Designing a Minibinder for Archaeal Dihydrofolate Reductase

The target is an archaeal dihydrofolate reductase, the enzyme that reduces dihydrofolate to tetrahydrofolate. The site spans helices and loops that mix hydrophobic side chains with positively charged ones.

Target sequence: MRIVALVACDLNGAIGKQGDLPWRLPSDLARFKQRTMGAPIIMGRKTYESIGRPLPGRLNIVISRTSNFEGVIMARSPAAAITACGAVDEAFIIGGGEIYRLFDLDILELTVVQTTIEGADTFFEIPAQMEISSIAESQQGENDEHPWVLKILERTQ

Starting minibinder, 66 residues: QEVSEEELEEIERFLRRIYRRMSRGSGGRLTAEEAKALLIAYFDVFFDVDPSAVDFDAFVAELRAQ

Predicted complex (target, then binder):
């Protein structure tokens, strides 16, 4: 099973500010759905609370030591979250920022939004063992607020 | 019509929350068309429901009137 992180960040690696949605990117959201449909998704408690419901068509796994939510699989550890994925080819880590660090990522799919968030308070750091495998051309969907670039990183031995 | 009143209320509550978060973060320039496209994108990801269950044009007009 490959562990894939899906992350959207600004030009400085910022991923959030005070829990607000930092940008409007309908086309990246469509990519997220298409990429994750039918697969396990692993998220932290705060990310699940922000979503407010299970995402349909995906096995929703929420990491929390104490919380209990209906309609999702509660995992009390990263190891329990991995076990809950079962026999699948890919599982997706979808955030928040502290959750990505709990896993040895095989692939990082990084949406680099071509803007800079003023006053950002949450940042994503690319793990040292990951190297760029491909960089897509810049794209901007019809109603996207900003252009964005998809970078694929893979773990080196 | 195939959607329960409770499910429709949940959908509208969720979409209203998304709209308010995005309106705060953007510097206030969310057009009706941009709002509609954003809400449809979130609806499509978060619900397995026929899009015709929501009158997005009317819903966006209501949100922007507040």
């Amino acid at each position: 099973m490959r562990i894939v992180a899906l992350v959207a960040c600004d030009l400085n690696g910022a991923i959030g500010k005070q829990g607000d949605l930092p940008w409007r990117l309908p086309s990246d959201l469509a990519r997220f759905k298409q990429r994750t449909m039918g697969a396990p998704i692993i998220m932290g408690r705060k990310t699940y609370e922000s979503i407010g419901r299970p995402l349909p068509g995906r096995l929703n796994i929420v990491i929390s030591r104490t919380s209990n939510f209906e309609g999702v699989i509660m995992a009390r550890s990263p190891a329990a979250a991995i076990t809950a994925c079962g026999a699948v080819d890919e599982a997706f880590i979808i955030g928040g920022g502290e959750i990505y660090r709990l896993f040895d990522l095989d692939i990082l799919e990084l949406t680099v939004v071509q803007t800079t968030i003023e006053g950002a308070d949450t940042f994503f750091e690319i793990p040292a063992q990951m190297e760029i495998s491909s960089i897509a051309e810049s794209q901007q969907g019809e109603n996207d607020e900003h252009p964005w670039v998809l970078k694929i990183l893979e773990r080196t031995q | 019509q195939e959607v329960s009143e409770e499910e429709l209320e949940e959908i509208e509550r969720f979409l209203r929350r998304i709209y308010r978060r995005m309106s705060r973060g953007s510097g206030g320039r969310l057009t009706a068309e941009e709002a509609k496209a954003l809400l449809i994108a979130y609806f499509d990801v978060f619900f397995d429901v026929d899009p015709s269950a929501v009158d997005f044009d009317a819903f966006v007009a209501e949100l922007r009137a507040q």

Target Leu21, Pro26, Leu29, Phe32, Ile51 and Leu55 offer nonpolar surface, while Arg24, Lys33, Arg53 and Arg58 supply positive charge. All structures and outcomes here come from computation, not from experiment. Each variant is compared with the baseline, the best design so far.

Problem: What happens on changing binder methionine 22 to leucine, in the first helix?

Solution: The calculation finds little difference, so methionine stays. It lies against target Leu21, Trp23 and Arg24, whereas leucine packs against Leu21 and makes a backbone hydrogen bond to Arg24. New contacts elsewhere, including backbone hydrogen bonds from binder Gly27 and Gly28, may offset the lost packing.

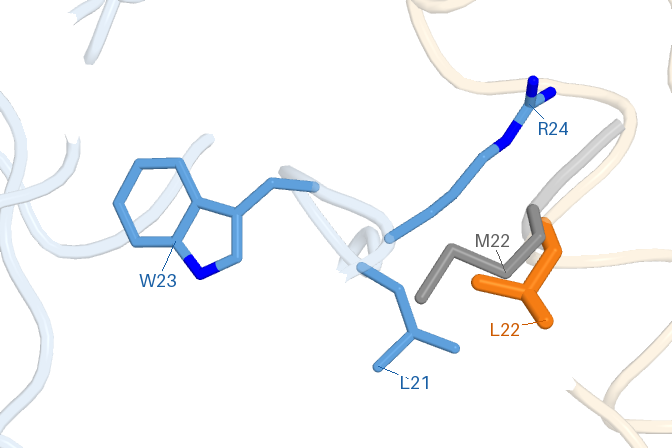
Binder methionine 22 to leucine beside target Leu21, Trp23 and Arg24, with the old side chain gray, the new one orange and target residues blue. Here and below, any dashes link polar atoms that lie close in one sampled model; the discussion ignores those that don't recur across predictions.

Problem: How does changing binder leucine 38 to serine, in the second helix, affect the complex?

Solution: It is predicted to stabilize the complex and enters the baseline. Leucine rests on target Arg24, while serine only grazes Arg24 and Pro26. Binder Glu34 gains a salt bridge to target Arg24 and binder Ala41 reaches target Leu29, although binder Met22 and Val45 lose some packing. The smaller side chain may let its neighbors settle more favorably.

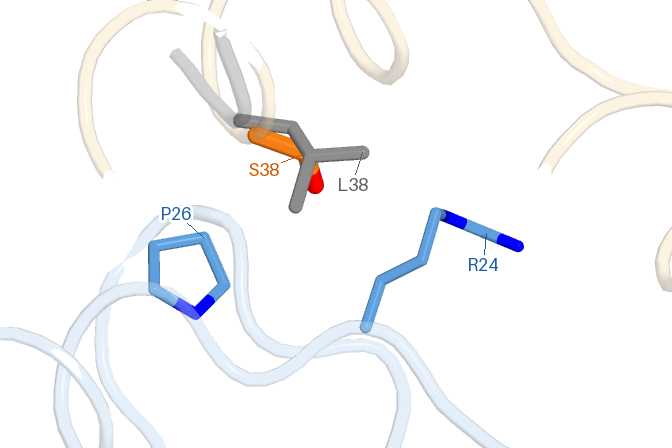
Binder leucine 38 to serine, with target Arg24 and Pro26.

Problem: What follows from changing binder tyrosine 42 to tryptophan, in the second helix?

Solution: Predicted binding is about the same, and tyrosine remains. Either ring contacts target Leu21 and Leu29, so the larger one appears to add nothing useful.

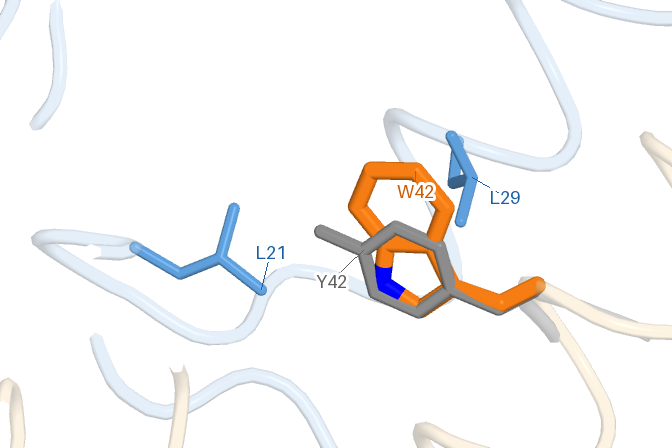
Binder tyrosine 42 to tryptophan, with target Leu21 and Leu29.

Problem: What about binder phenylalanine 14 to tryptophan, in the first helix?

Solution: This variant outperforms the baseline in silico and replaces it. Phenylalanine hardly reaches target Ile51. Tryptophan, whose ring carries an NH donor, hydrogen bonds to that residue's backbone and lies against target Arg53. These gains seem to outweigh the lost salt bridge between binder Glu10 and target Arg53.

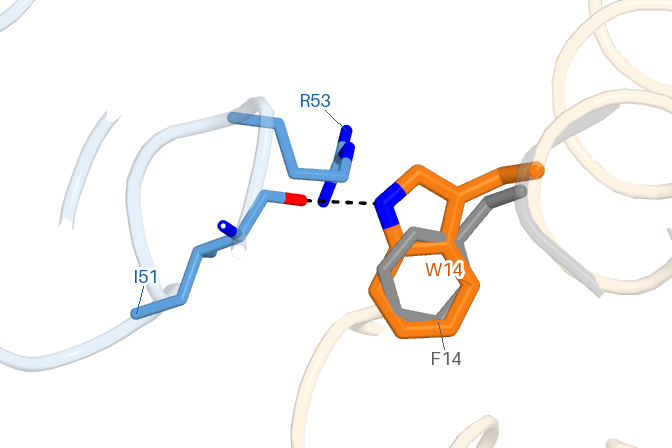
Binder phenylalanine 14 to tryptophan, with target Ile51 and Arg53.

Problem: How does binder phenylalanine 46 to alanine, at the end of the second helix, fare?

Solution: It is roughly neutral in the calculation and is not adopted. The ring's packing against target Ile51 and Leu55 disappears, but the backbone hydrogen bond to target Arg53 survives. Binder Val45 now reaches target Leu55, which may compensate. Binder Glu10 also regains its salt bridge, while binder Asp44 loses its own with target Lys33.

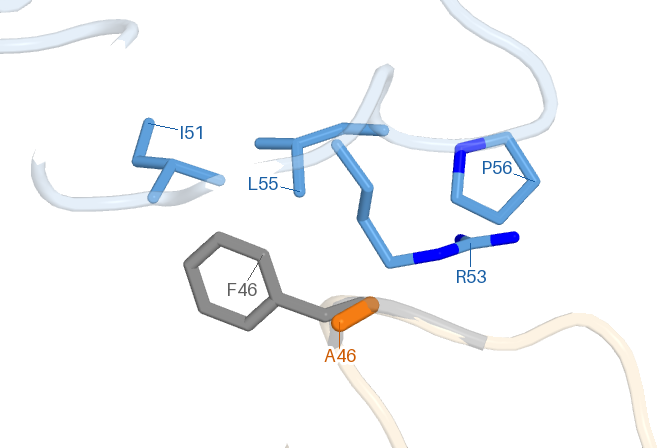
Binder phenylalanine 46 to alanine, with target Ile51, Arg53, Leu55 and Pro56.

Problem: What is the effect of binder phenylalanine 59 to leucine, in the third helix?

Solution: The variant about matches the baseline in silico, so phenylalanine stays. Neither residue has a lasting contact with the target. Binder Trp14 loses its packing against target Arg53, without evident cost.

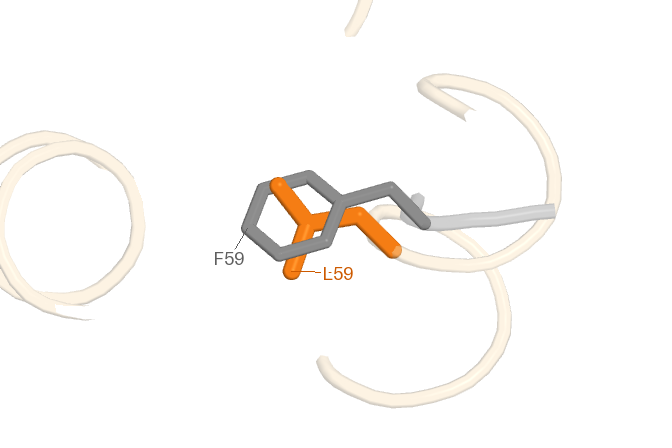
Binder phenylalanine 59 to leucine, with no target residue near enough to draw.

Problem: What comes of changing binder glutamate 33 to arginine, in the second helix?

Solution: Computed binding is essentially unchanged, and the baseline stands. Glutamate makes no persistent target contact and arginine merely brushes target Asn143, so the reversed charge is probably too peripheral to matter.

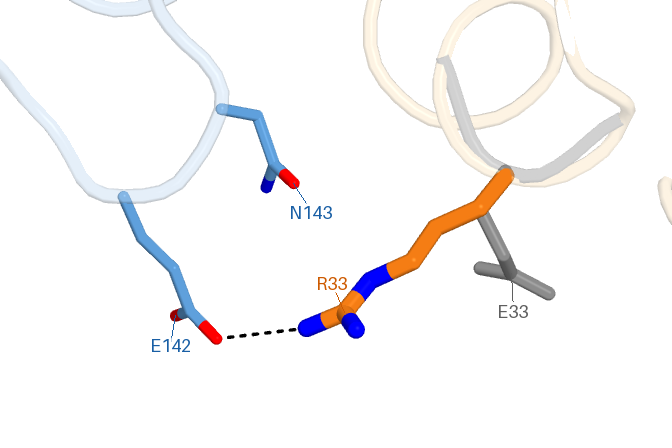
Binder glutamate 33 to arginine, with target Glu142 and Asn143.

Problem: What happens with binder phenylalanine 47 to glycine, in the loop after the second helix?

Solution: The change is predicted to weaken binding greatly and is dropped. Phenylalanine leans on target Arg53, whereas glycine only skims target Pro56. Binder Arg17 also loses its hydrogen bond to the target Ser50 backbone, and binder Ala41 and Tyr42 lose some packing. Replacing a ring with flexible glycine may loosen the wider interface.

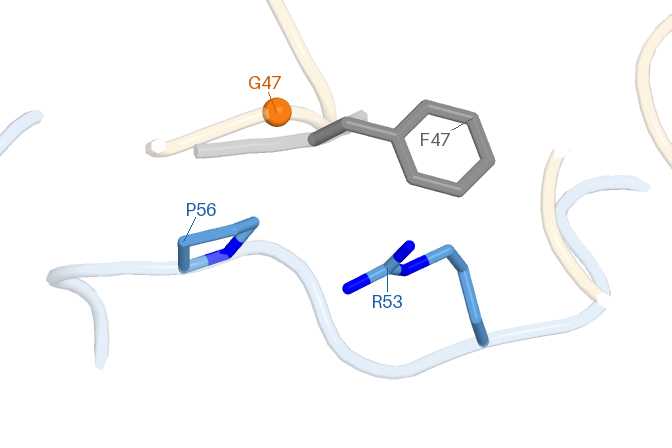
Binder phenylalanine 47 to glycine, with target Arg53 and Pro56.

Problem: What if the binder's second helix takes glutamate 34 to phenylalanine, alanine 41 to valine and aspartate 44 to tryptophan together?

Solution: The combination is strongly disfavored by the calculation and is discarded. In the baseline, the glutamate and aspartate form salt bridges with target Arg24 and Lys33 respectively, and the alanine fits against target Pro26 and Leu29. The variant cannot be placed reliably on the target. Lost charge pairing and added bulk are plausible causes, but no single change can be blamed.

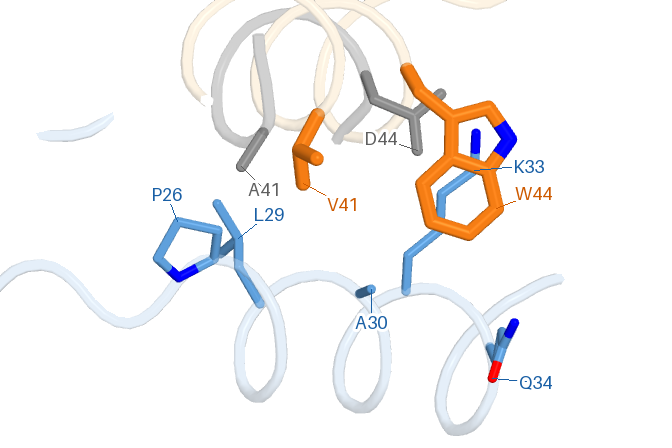
Binder aspartate 44 to tryptophan and alanine 41 to valine, with target Pro26, Leu29, Ala30, Lys33 and Gln34.

Problem: How does the complex respond to binder isoleucine 18 to glutamate, in the first helix?

Solution: The change is predicted to destabilize it severely, so isoleucine stays. Isoleucine lightly touches target Leu21, and glutamate lightly touches Leu21 and Ser50. Binder Ala41 loses target Leu29, while binder Val45 gains target Lys33. These small shifts hardly explain the result, though a charge beside nonpolar surface may be costly.

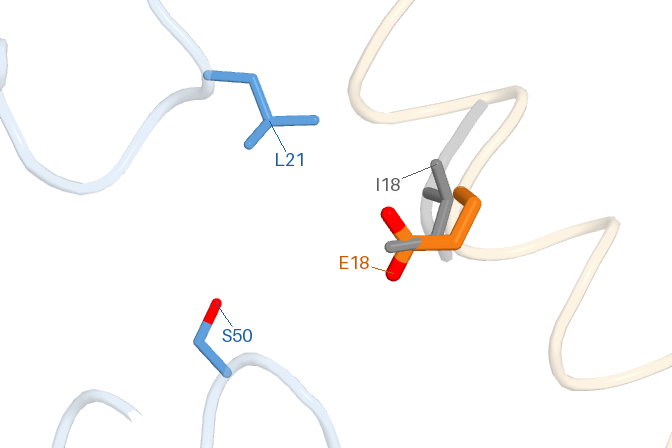
Binder isoleucine 18 to glutamate, with target Leu21 and Ser50.

Problem: What does binder arginine 17 to leucine do in the same helix?

Solution: The variant underperforms in silico and is set aside. Arginine donates hydrogen bonds to the backbone of target Ser50 and Ile51. Leucine's shorter, nonpolar side chain cannot do so and finds no stable substitute contact, which likely explains the decline.

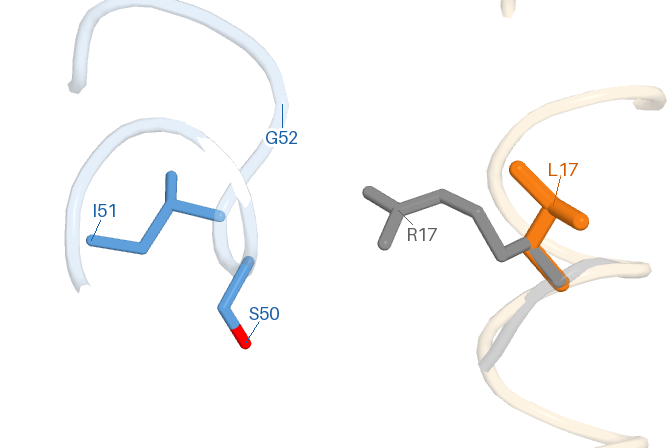
Binder arginine 17 to leucine, with target Ser50, Ile51 and Gly52.

Problem: What results from binder valine 45 to isoleucine, in the second helix?

Solution: It is predicted to weaken binding sharply, and valine is retained. Both residues contact target Leu29 and Phe32 and make a backbone hydrogen bond to target Arg58. Isoleucine even adds target Leu55, and the salt bridge from binder Glu10 returns. The contacts do not account for the loss, but the extra carbon may fit poorly.

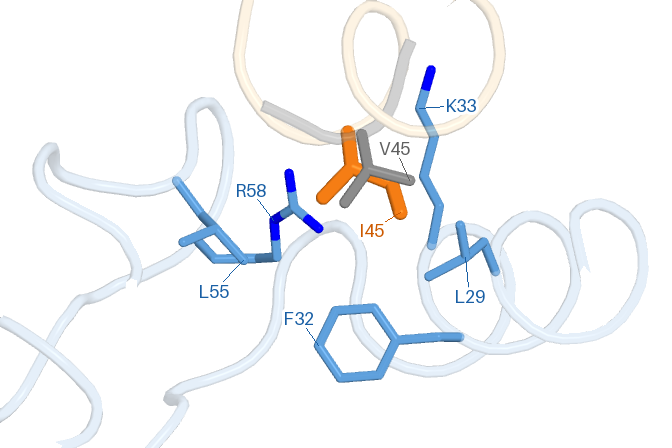
Binder valine 45 to isoleucine, with target Leu29, Phe32, Lys33, Leu55 and Arg58.

Problem: How does the binder fare with tryptophan 14 to phenylalanine in the first helix, leucine 30 to methionine in the following loop, and serine 38 to aspartate in the second helix?

Solution: It underperforms by a wide margin in silico, and the baseline holds. Binder positions 30 and 38 lie against target Arg24 both before and after. Phenylalanine gives up tryptophan's hydrogen bond to target Ile51 and its packing against target Arg53, while binder Glu10 regains its salt bridge. Undoing the earlier gain probably contributes, but the three effects cannot be separated.

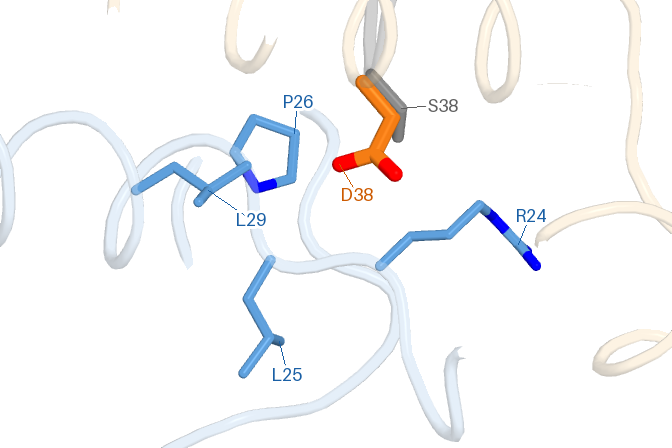
Binder serine 38 to aspartate, with target Arg24, Leu25, Pro26 and Leu29.

Problem: What about binder alanine 41 to asparagine, in the second helix?

Solution: The calculation heavily disfavors it, so alanine remains. Asparagine keeps alanine's contacts with target Pro26 and Leu29 and adds a hydrogen bond to the Pro26 backbone. Binder Tyr42 loses target Leu21, while binder Val45 gains target Lys33. A larger, polar group in this snug nonpolar spot may cost more than the hydrogen bond repays.

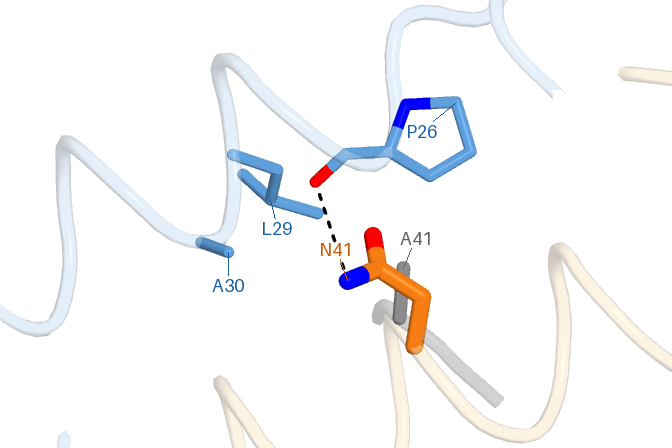
Binder alanine 41 to asparagine, with target Pro26, Leu29 and Ala30.

Problem: What happens when binder methionine 22 to leucine, in the first helix, joins alanine 37 to isoleucine and phenylalanine 46 to alanine, in the second?

Solution: Together they are predicted to strengthen binding, and all enter the baseline. Leucine contacts target Leu21 and Arg24, where methionine reaches only Arg24. Isoleucine, like alanine, rests on target Asn143. Binder position 46 loses its ring packing but keeps its backbone hydrogen bond. Binder Val45 gains target Leu55 and binder Arg21 hydrogen bonds to the target Ser50 backbone, although binder Ala41 loses target Leu29. The changes at 22 and 46 are each neutral in earlier variants, but isoleucine is never tested alone, so the credit belongs to the combination.

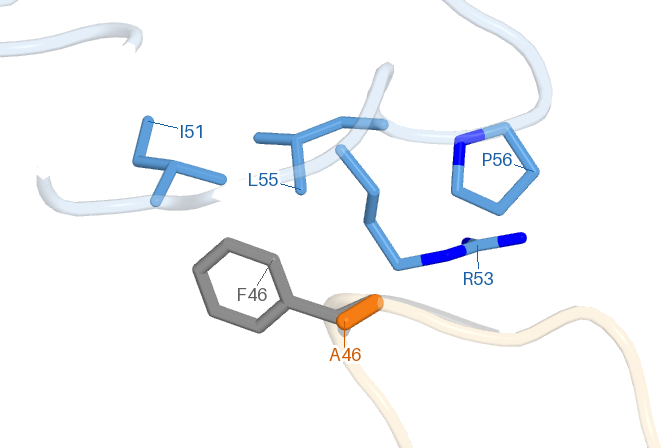
Binder phenylalanine 46 to alanine, with target Ile51, Arg53, Leu55 and Pro56.

Problem: What is the effect of binder isoleucine 40 to glutamate, in the second helix?

Solution: It is predicted to destabilize the complex greatly and is not kept. Isoleucine has no consistent target contact, yet the variant yields no trustworthy bound arrangement. Interface contacts cannot explain this, and the isoleucine may instead support the binder's own fold.

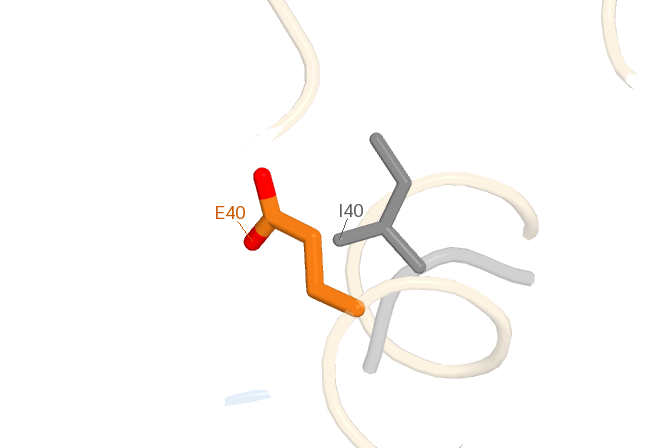
Binder isoleucine 40 to glutamate, overlaid on the baseline's pose, with no target residue near enough to draw.

The best design carries phenylalanine 14 to tryptophan, methionine 22 to leucine, alanine 37 to isoleucine, leucine 38 to serine and phenylalanine 46 to alanine. It far outperforms the start in silico, and its interface is predicted with confidence.

Final sequence: QEVSEEELEEIERWLRRIYRRLSRGSGGRLTAEEAKISLIAYFDVAFDVDPSAVDFDAFVAELRAQ

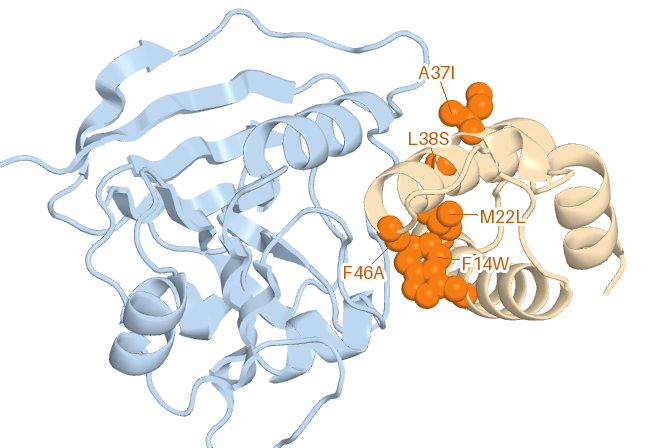
The whole final complex, with the target pale blue, the binder pale orange and side chains that differ from the start as orange spheres.

Against this target, the predictions favor hydrogen bond donors facing the backbone of target Ser50 and Ile51, supplied by binder Trp14, Arg17 and Arg21. They also favor aromatic rings against target Arg53, from binder Trp14 and Phe47. Along the binder's second helix they prefer modest sizes: serine at 38, alanine at 41 against target Pro26, and valine at 45 against target Leu29, Phe32 and Leu55. Binder position 42 accepts tyrosine or tryptophan, and 46 needs no ring. Binder Glu34 and Asp44 pair with target Arg24 and Lys33 in the model, though neither is tested alone.

The predictions argue against glutamate at binder positions 18 and 40, leucine at 17, glycine at 47, and added bulk at 41 or 45, even when that bulk brings a new contact.